Reviewing a minibinder against a Cupriavidus GAF domain-containing protein

The target is a GAF domain-containing protein from Cupriavidus, and the sequence used may cover just one domain of it. Its site combines an exposed strand near the N-terminus with a largely hydrophobic surface formed by two helices.

Target sequence: MTETVNDAAPCVVTLPVPLLAALCDTLARAAKPAIAFDAIGSATAALLGPGLLTINAYRRASSEVVRLWSSDTTAYPVGGRKYKADTPWTRWVLHQGEVFVGEGDAALEAVFDDISTIRGLALSAVVNVPVCERGHCVGTFNFLAARNAWTQSEVAVLRVLAQMAAPAVMAASGCLMPPT

Starting binder, 69 residues: MSLIDFRKNEDSGIDYEMLENIAEDVAEQAKTKKTIDLNLNDEELDALAYLFGVYPGEFFKILKKYKKQ

Predicted structure:
Amino acid sequence: MTETVNDAAPCVVTLPVPLLAALCDTLARAAKPAIAFDAIGSATAALLGPGLLTINAYRRASSEVVRLWSSDTTAYPVGGRKYKADTPWTRWVLHQGEVFVGEGDAALEAVFDDISTIRGLALSAVVNVPVCERGHCVGTFNFLAARNAWTQSEVAVLRVLAQMAAPAVMAASGCLMPPT
Amino acid sequence: MSLIDFRKNEDSGIDYEMLENIAEDVAEQAKTKKTIDLNLNDEELDALAYLFGVYPGEFFKILKKYKKQ
């Protein structure tokens, strides 16, 4: 059997059947975006271990992100709003729809204005996954943890979880950011 | 949320044969295993993410059937 050679190396995704069944059932039944976000947050912790997860809406017209959900609402309350200036990071994640993988303080400082809060939580690595709808970034899925590095498999799991959140991000965006 | 809109909008970027193959592989593994182990390239990963995000109810039906194993 000959392996097919593509642009990128394959990655291993390992997904527990009971966890996936429960998550899919909850997402299919979720009456409110918060229910979907809670379930995805629980799955993220179960699959990736402890960390900080935030889920943001992105409004391209005003260049703003709004926090839709947080695993630590004391440090990162829902409704937090930030303007996102044109930077290499915003071009990579928000405009090009690419995943950012940050390992160590220098990488975190390149991305986050609030590095002192992140250091106070002892977080040292991040994955920012754009949440996309019909080819456009509509939000971000941001997981930070106390670790040195990310594996390809961990990033792949985060990409899957982020896309599972897309319908809830769209629904919550309509509620928090009404049209003008 | 419109599942049909997702599939229609992604027809140019999504291979439906690939989606069926991934779903069949997930179903086969669920028959005898407590985990799904997939070795995916980027295109297959995007297809998997699409299936879970757009069709969670369909995946629940598949996984529920084999959960008792």
């Amino acid at each position: 059997m000959t392996e097919t050679v593509n642009d990128a190396a394959p990655c291993v995704v390992t997904l527990p059947v009971p966890l996936l069944a429960a998550l899919c059932d909850t997402l299919a039944r979720a009456a409110k975006p918060a229910i979907a976000f809670d379930a995805i947050g629980s799955a993220t912790a179960a699959l990736l271990g402890p960390g900080l997860l935030t889920i943001n809406a992105y409004r391209r017209a005003s260049s703003e992100v709004v926090r839709l959900w947080s695993s630590d609402t004391t440090a990162y309350p829902v409704g937090g709003r930030k303007y996102k200036a044109d930077t290499p990071w915003t071009r990579w994640v928000l405009h090009q729809g690419e995943v950012f993988v940050g390992e160590g303080d220098a990488a975190l400082e390149a991305v986050f204005d609030d590095i002192s809060t992140i250091r106070g939580l002892a977080l040292s690595a991040v994955v920012n996954v754009p949440v996309c709808e019909r080819g456009h970034c509509v939000g971000t899925f941001n997981f930070l943890a106390a670790r040195n590095a990310w594996t390809q498999s961990e990033v792949a799991v985060l990409r899957v979880l982020a896309q599972m959140a897309a319908p809830a991000v769209m629904a919550a965006s309509g509620c928090l950011m009404p049209p003008t | 949320m419109s599942l049909i809109d997702f599939r229609k909008n992604e027809d140019s970027g999504i291979d439906y044969e690939m989606l069926e193959n991934i779903a069949e592989d997930v179903a086969e593994q669920a028959k005898t295993k407590k985990t799904i182990d997939l070795n995916l390239n980027d295109e297959e990963l995007d297809a998997l993410a699409y299936l879970f995000g757009v069709y969670p109810g369909e995946f629940f039906k598949i996984l529920k059937k084999y959960k008792k194993q």

Every structure and binding outcome described here is a computational prediction, and none is a measurement.

In the starting model, the binder's strand pairs with the target's through backbone hydrogen bonds to Cys11, Val13 and Leu15. The binder's second helix lies against target Ala156 to Met164, with salt bridges to Arg159, and its third helix covers target Leu20 to Ala28. Each round is compared with the parent, the best design up to that point. Mutated residues always belong to the binder, and the residues they touch belong to the target.

Round 1 combines Asp37 to Trp with Phe60 to Asn. Asp37 hydrogen-bonds to Thr14, while Phe60 rests against Ala21, Cys24 and Asp25. The predicted effect is negative. Trp37 lies over Val12 and Thr14 without the hydrogen bond, and Asn60 bonds to Asp25 but leaves Ala21. Losing the ring's nonpolar cover is a plausible cost, though the two mutations cannot be separated.

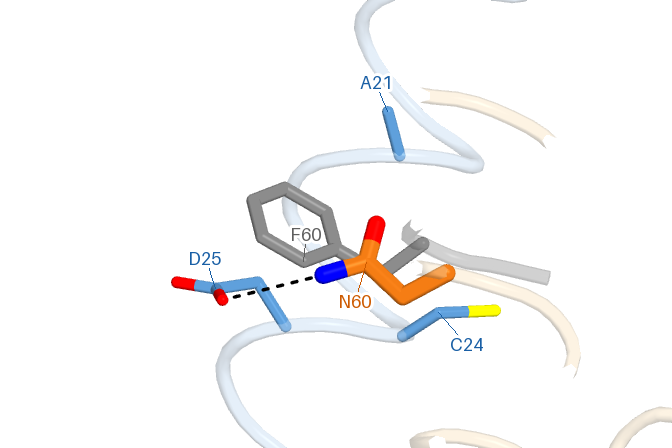
Phe60 to Asn beside target Ala21, Cys24 and Asp25, with the old side chain in gray, the new in orange and target residues in blue. These views use one predicted model apiece and draw its polar contacts as dashes; the discussion ignores those that don't recur across predictions.

Round 2 changes Leu45 to Ile, where the leucine meets Ala156 and Arg159. Here the predicted effect is positive, and Ile45 is carried forward. It keeps the same partners, while binder Asp42 gains a backbone hydrogen bond to Arg159, binder Leu48 reaches Val160, and binder Phe52 loses Leu15. The different branching may seat the second helix a little better.

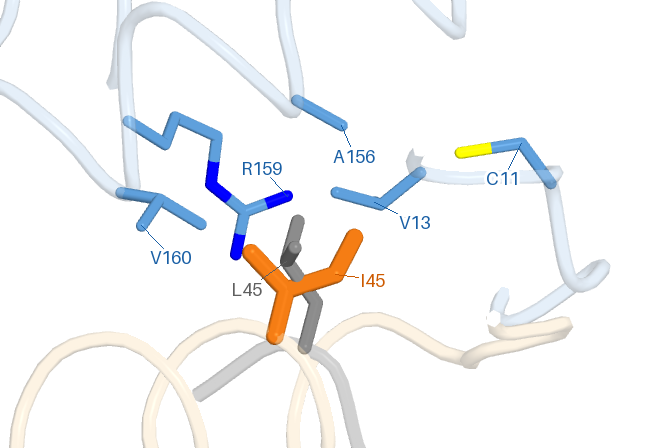
Leu45 to Ile, with target Cys11, Val13, Ala156, Arg159 and Val160.

Round 3 makes Leu63 to Val in the third helix, where the leucine touches Leu20 and Ala21. The mutation has a negative predicted effect. Valine retains only Ala21, so it is probably too short to cover this hydrophobic patch.

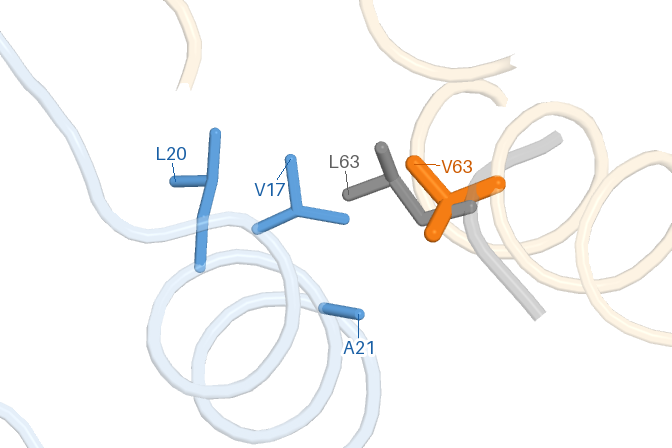
Leu63 to Val near target Val17, Leu20 and Ala21.

Round 4 tries Leu38 to Ile, at a strand position whose backbone bonds to Val13. The predicted effect is strongly negative. That bond survives, so the contacts do not explain the drop. A side chain that branches next to the backbone may fit poorly here.

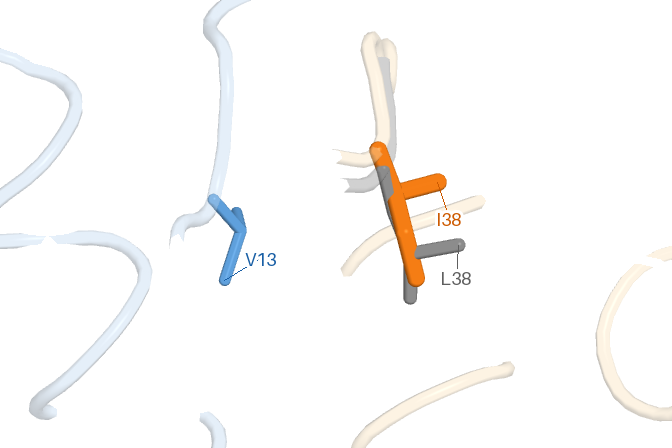
Leu38 to Ile opposite target Val13.

Round 5 brings Leu48 to Ile, replacing a side chain that rests on Val160. Its predicted effect is negative. Ile48 only grazes Val160, although binder Phe52 picks up Leu15 and Val160. Leucine's shape seems better able to reach the target from this point on the helix.

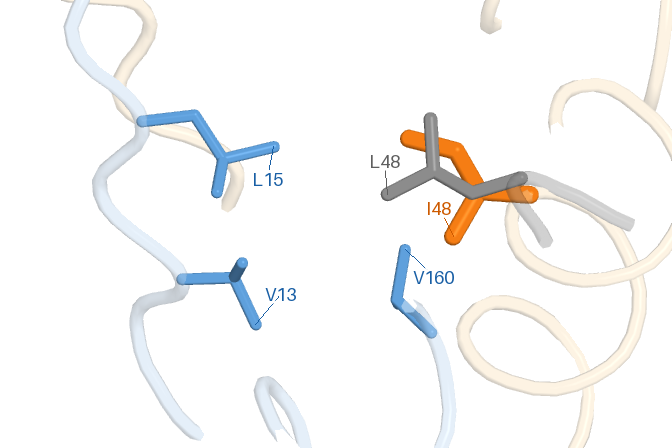
Leu48 to Ile, with target Val13, Leu15 and Val160.

In round 6 the mutation is Phe52 to Leu, at a ring that contacts Leu20, Cys24 and Met164. The predicted effect is positive, so Leu52 joins Ile45 in the parent. Leucine keeps Leu20 and Met164 but gives up Cys24, and binder Asp42 now touches Asp7. A smaller, more flexible hydrophobic group may settle more easily between the target's helices.

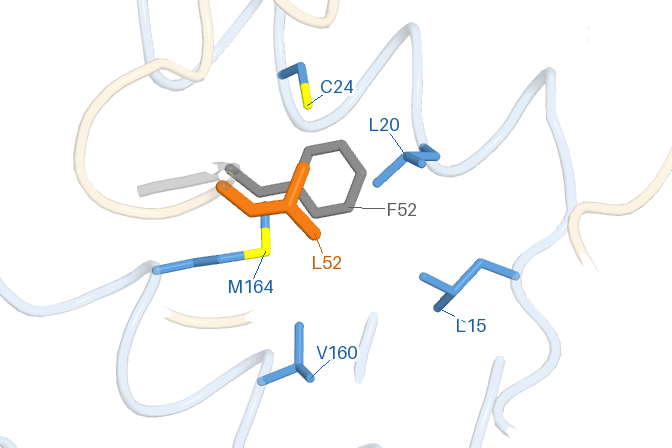
Phe52 to Leu among target Leu15, Leu20, Cys24, Val160 and Met164.

Round 7 pairs Leu38 to Ala with Leu40 to Met. Leu38 makes its backbone bond to Val13, and Leu40 makes one to Cys11 while also touching Val13. Together they have a strongly negative predicted effect. The model cannot place the binder reliably, leaving no contacts to interpret and no way to say which mutation is responsible.

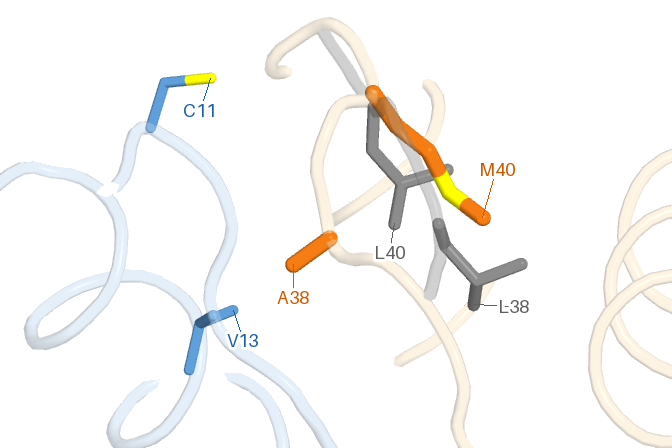
Leu38 to Ala and Leu40 to Met, with target Cys11 and Val13.

Round 8 takes Ala49 to Asn, where the methyl group sits against Val160 and Gln163. The predicted effect is strongly negative, and the binding arrangement is too uncertain to read. The helices likely approach too closely here for a larger, polar group, especially beside a valine that offers it no side-chain hydrogen bond.

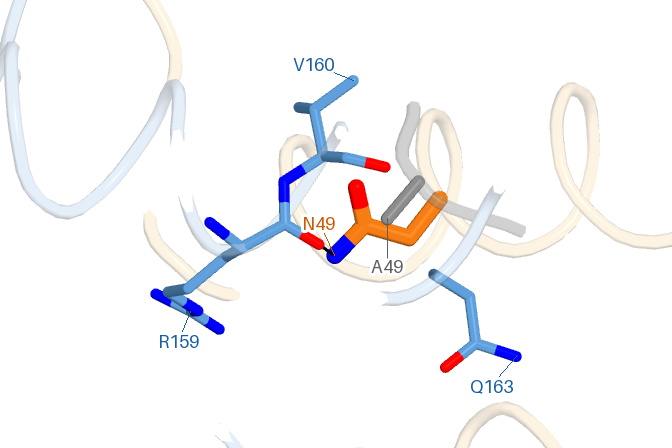
Ala49 to Asn facing target Arg159, Val160 and Gln163.

Round 9 combines Leu38 to Ile with Leu63 to Tyr. The first leucine pairs with Val13, and the second touches Leu20 and Ala21. The result is a large negative predicted effect. Ile38 keeps the backbone bond, and Tyr63 meets Val17 and Ala21. Binder Phe59 gains Leu20 and Cys24 as binder Phe60 loses Cys24. Since Ile38 alone was very costly in round 4, this says little about tyrosine.

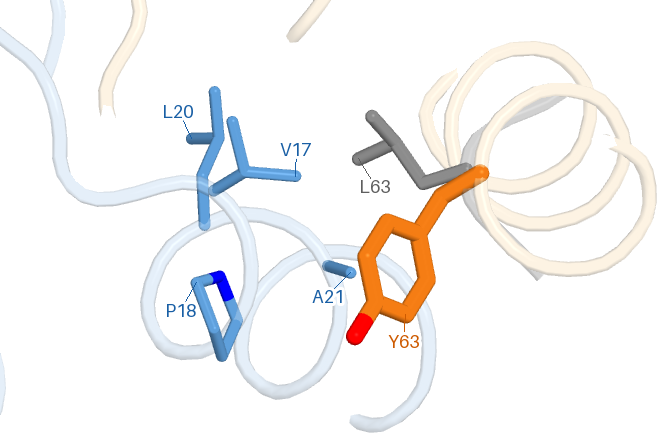
Leu63 to Tyr, with target Val17, Pro18, Leu20 and Ala21.

Round 10 changes Asn39 to Glu, where the asparagine only brushes Pro10, Cys11 and Val12. The predicted effect is neutral, and the parent stays. Glu39 rests on Pro10, but the position is probably exposed enough that neither the contact nor the charge matters much.

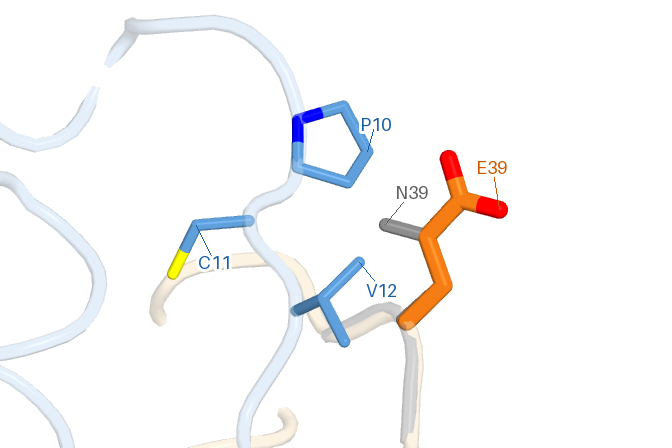
Asn39 to Glu beside target Pro10, Cys11 and Val12.

Round 11 joins Leu38 to Ser with Asn39 to Met, replacing the residue paired with Val13 and its loosely contacting neighbor. The pair is neutral in predicted effect and is not kept. Ser38 preserves the backbone bond, Met39 lies along Pro10, Cys11 and Val12, and binder Asp42 loses Asp7. Position 38 therefore need not always be large or hydrophobic, although methionine could be offsetting a loss.

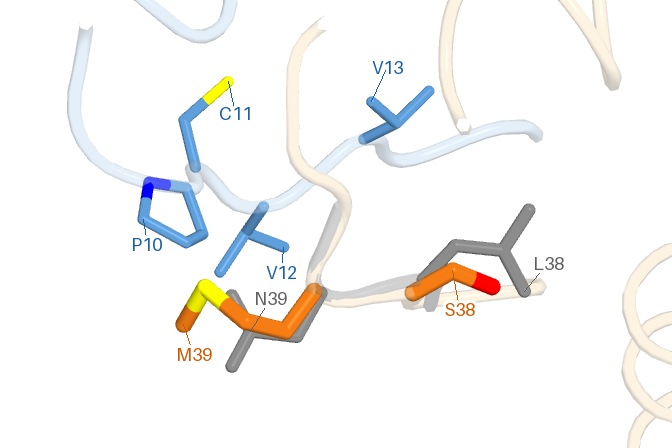
Leu38 to Ser and Asn39 to Met, with target Pro10, Cys11, Val12 and Val13.

Round 12 makes Leu40 to Ile and Leu63 to Pro. Leu40 bonds to Cys11 and touches Val13, while Leu63 covers Leu20 and Ala21. The predicted effect comes out negative. Ile40 retains its contacts, but Pro63 has no stable partner. The binder shifts, with its Phe60 trading Asp25 for Leu20. Proline is the likelier cause, since it is short and disrupts helices, but it is not tested alone.

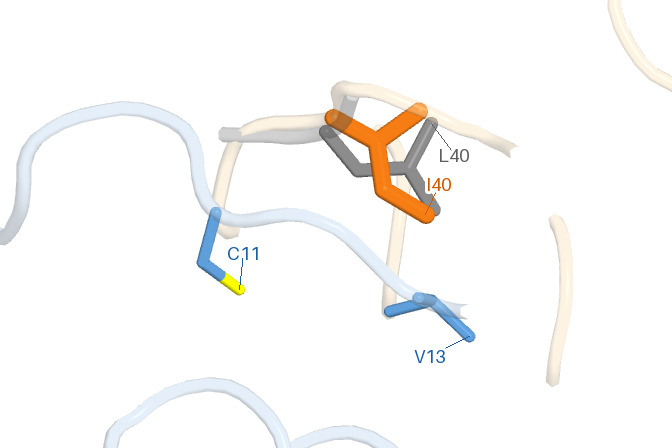
Leu40 to Ile next to target Cys11 and Val13.

Round 13 tries Asp37 to Gln, at the residue that hydrogen-bonds to Thr14. With a neutral predicted effect, it leaves the parent in place. Gln37 touches Thr14 without that bond, suggesting that the bond contributes little.

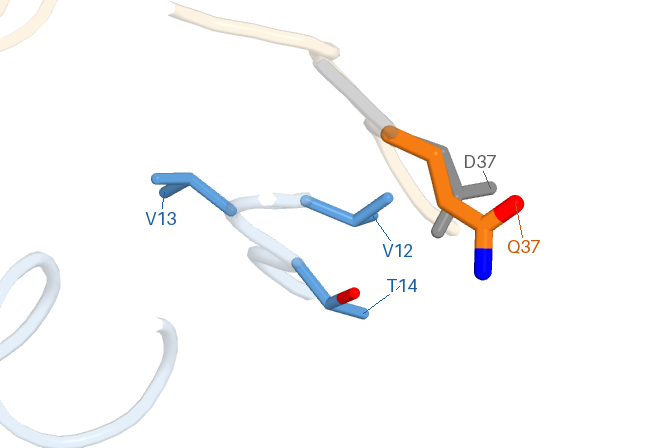
Asp37 to Gln, with target Val12, Val13 and Thr14.

Round 14 puts Ala49 to Leu at the contact with Val160 and Gln163. The predicted effect is negative. Leu49 adds Arg159, but the binder moves: its Ile36 backbone switches from Leu15 to Val17, and its Lys34 loses the bond to Val17. The extra bulk appears to disturb the strand pairing, which fits the tight space inferred from asparagine.

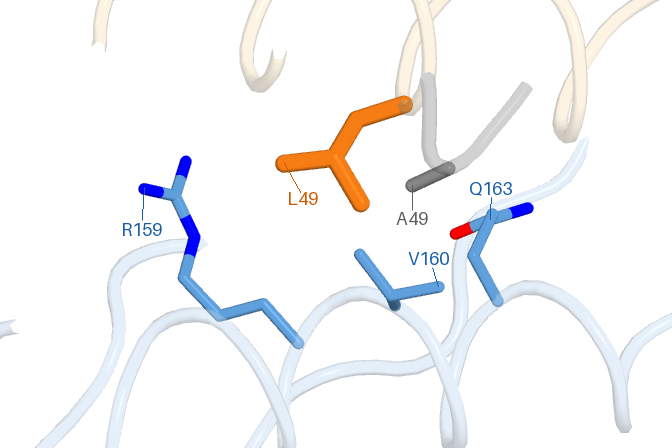
Ala49 to Leu against target Arg159, Val160 and Gln163.

Round 15 combines Ala49 to Gly with Leu63 to Phe. Ala49 touches Val160 and Gln163, and Leu63 touches Leu20 and Ala21. This pair has a positive predicted effect, and both mutations enter the parent. Gly49 only skims Val160, Gln163 and Met164, while Phe63 extends its position's reach to Val17. Binder Ile45 takes up Val13 as binder Leu40 releases it, and binder Asp11 contacts Arg134. Glycine may allow a closer approach and the ring may cover more nonpolar surface, but neither can be credited separately.

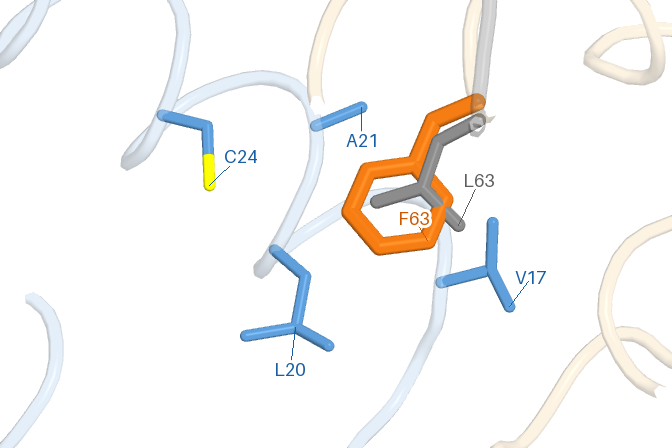
Leu63 to Phe over target Val17, Leu20, Ala21 and Cys24.

Round 16 changes Pro56 to Ser, where the proline lies against Cys24, Leu27 and Ala28. The predicted effect is neutral, so proline remains. Serine keeps Cys24 and hydrogen-bonds to the backbone of Ala28, perhaps making up for the lost packing with Leu27.

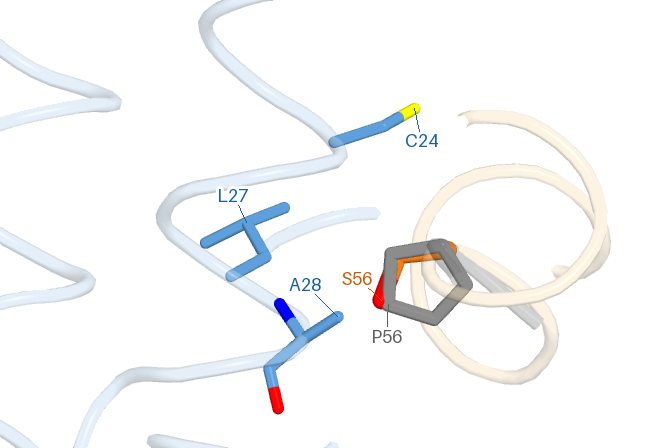
Pro56 to Ser, with target Cys24, Leu27 and Ala28.

Round 17 pairs Asp37 to Lys with Asn39 to Glu, replacing the hydrogen bond to Thr14 and the faint contact with Pro10, Cys11 and Val12. The predicted effect is essentially nil, and neither is kept. Lys37 grazes Val13 and Thr14, and Glu39 meets Pro10. This face of the strand seems fairly indifferent to charge.

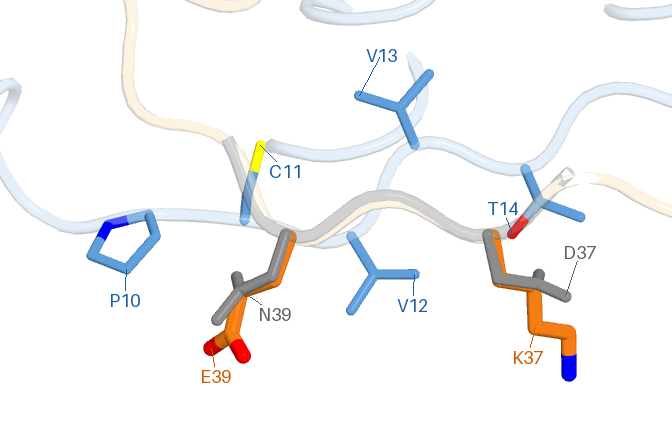
Asp37 to Lys and Asn39 to Glu along target Pro10 to Thr14.

Round 18 combines Asp37 to Lys with Pro56 to Ser. Asp37 bonds to Thr14, and Pro56 contacts Cys24, Leu27 and Ala28. The parent stands, as the predicted effect is neutral. Lys37 rests on Thr14, while Ser56 again touches Cys24 and bonds to the Ala28 backbone, consistent with both positions being tolerant.

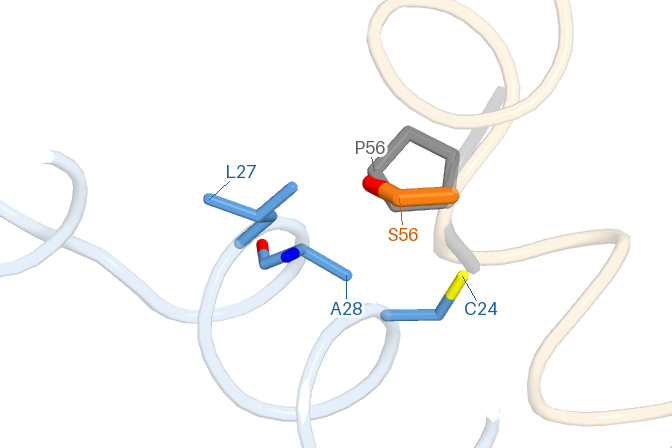
Pro56 to Ser beside target Cys24, Leu27 and Ala28.

The best design is the one from round 15, carrying Leu45 to Ile, Ala49 to Gly, Phe52 to Leu and Leu63 to Phe. Relative to the start, their combined predicted effect is strongly positive, and the interface is modelled with confidence.

Final binder: MSLIDFRKNEDSGIDYEMLENIAEDVAEQAKTKKTIDLNLNDEEIDALGYLLGVYPGEFFKIFKKYKKQ

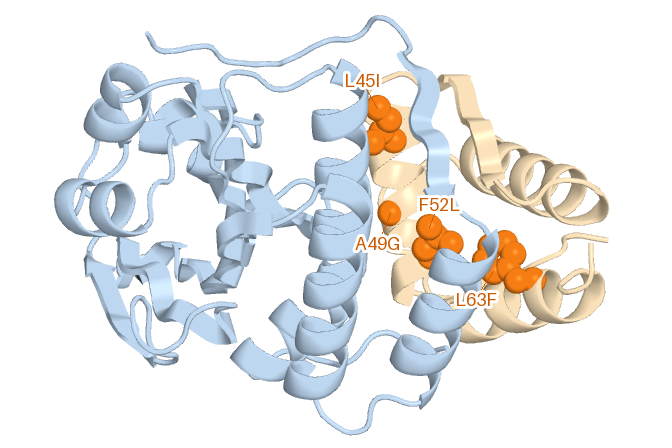
The final complex, with the target in pale blue, the binder in pale orange and side chains that differ from the start as orange spheres.

For this target, the predictions favor a binder whose backbone at 34, 36, 38 and 40 pairs with target Val17, Leu15, Val13 and Cys11. Leucine is the best-supported choice at 38 and 40, and isoleucine at 38 is best avoided. Binder positions 37, 39 and 56 accept several polar substitutions without predicted gain.

Along the second helix, the predictions favor Ile45 against target Val13, Ala156 and Arg159, Leu48 against Val160, and leucine over phenylalanine at 52 beside Met164. Position 49 should be glycine or alanine, since both larger residues tried there fare worse. Binder Asp42 and Asp46 form salt bridges to target Arg159, and binder Asp11 forms one to Arg134, though none is tested by mutation. On the third helix, the favored design places phenylalanines at 60 and 63 over the target surface from Val17 to Asp25, and designs with shorter side chains at either position are predicted to bind less well.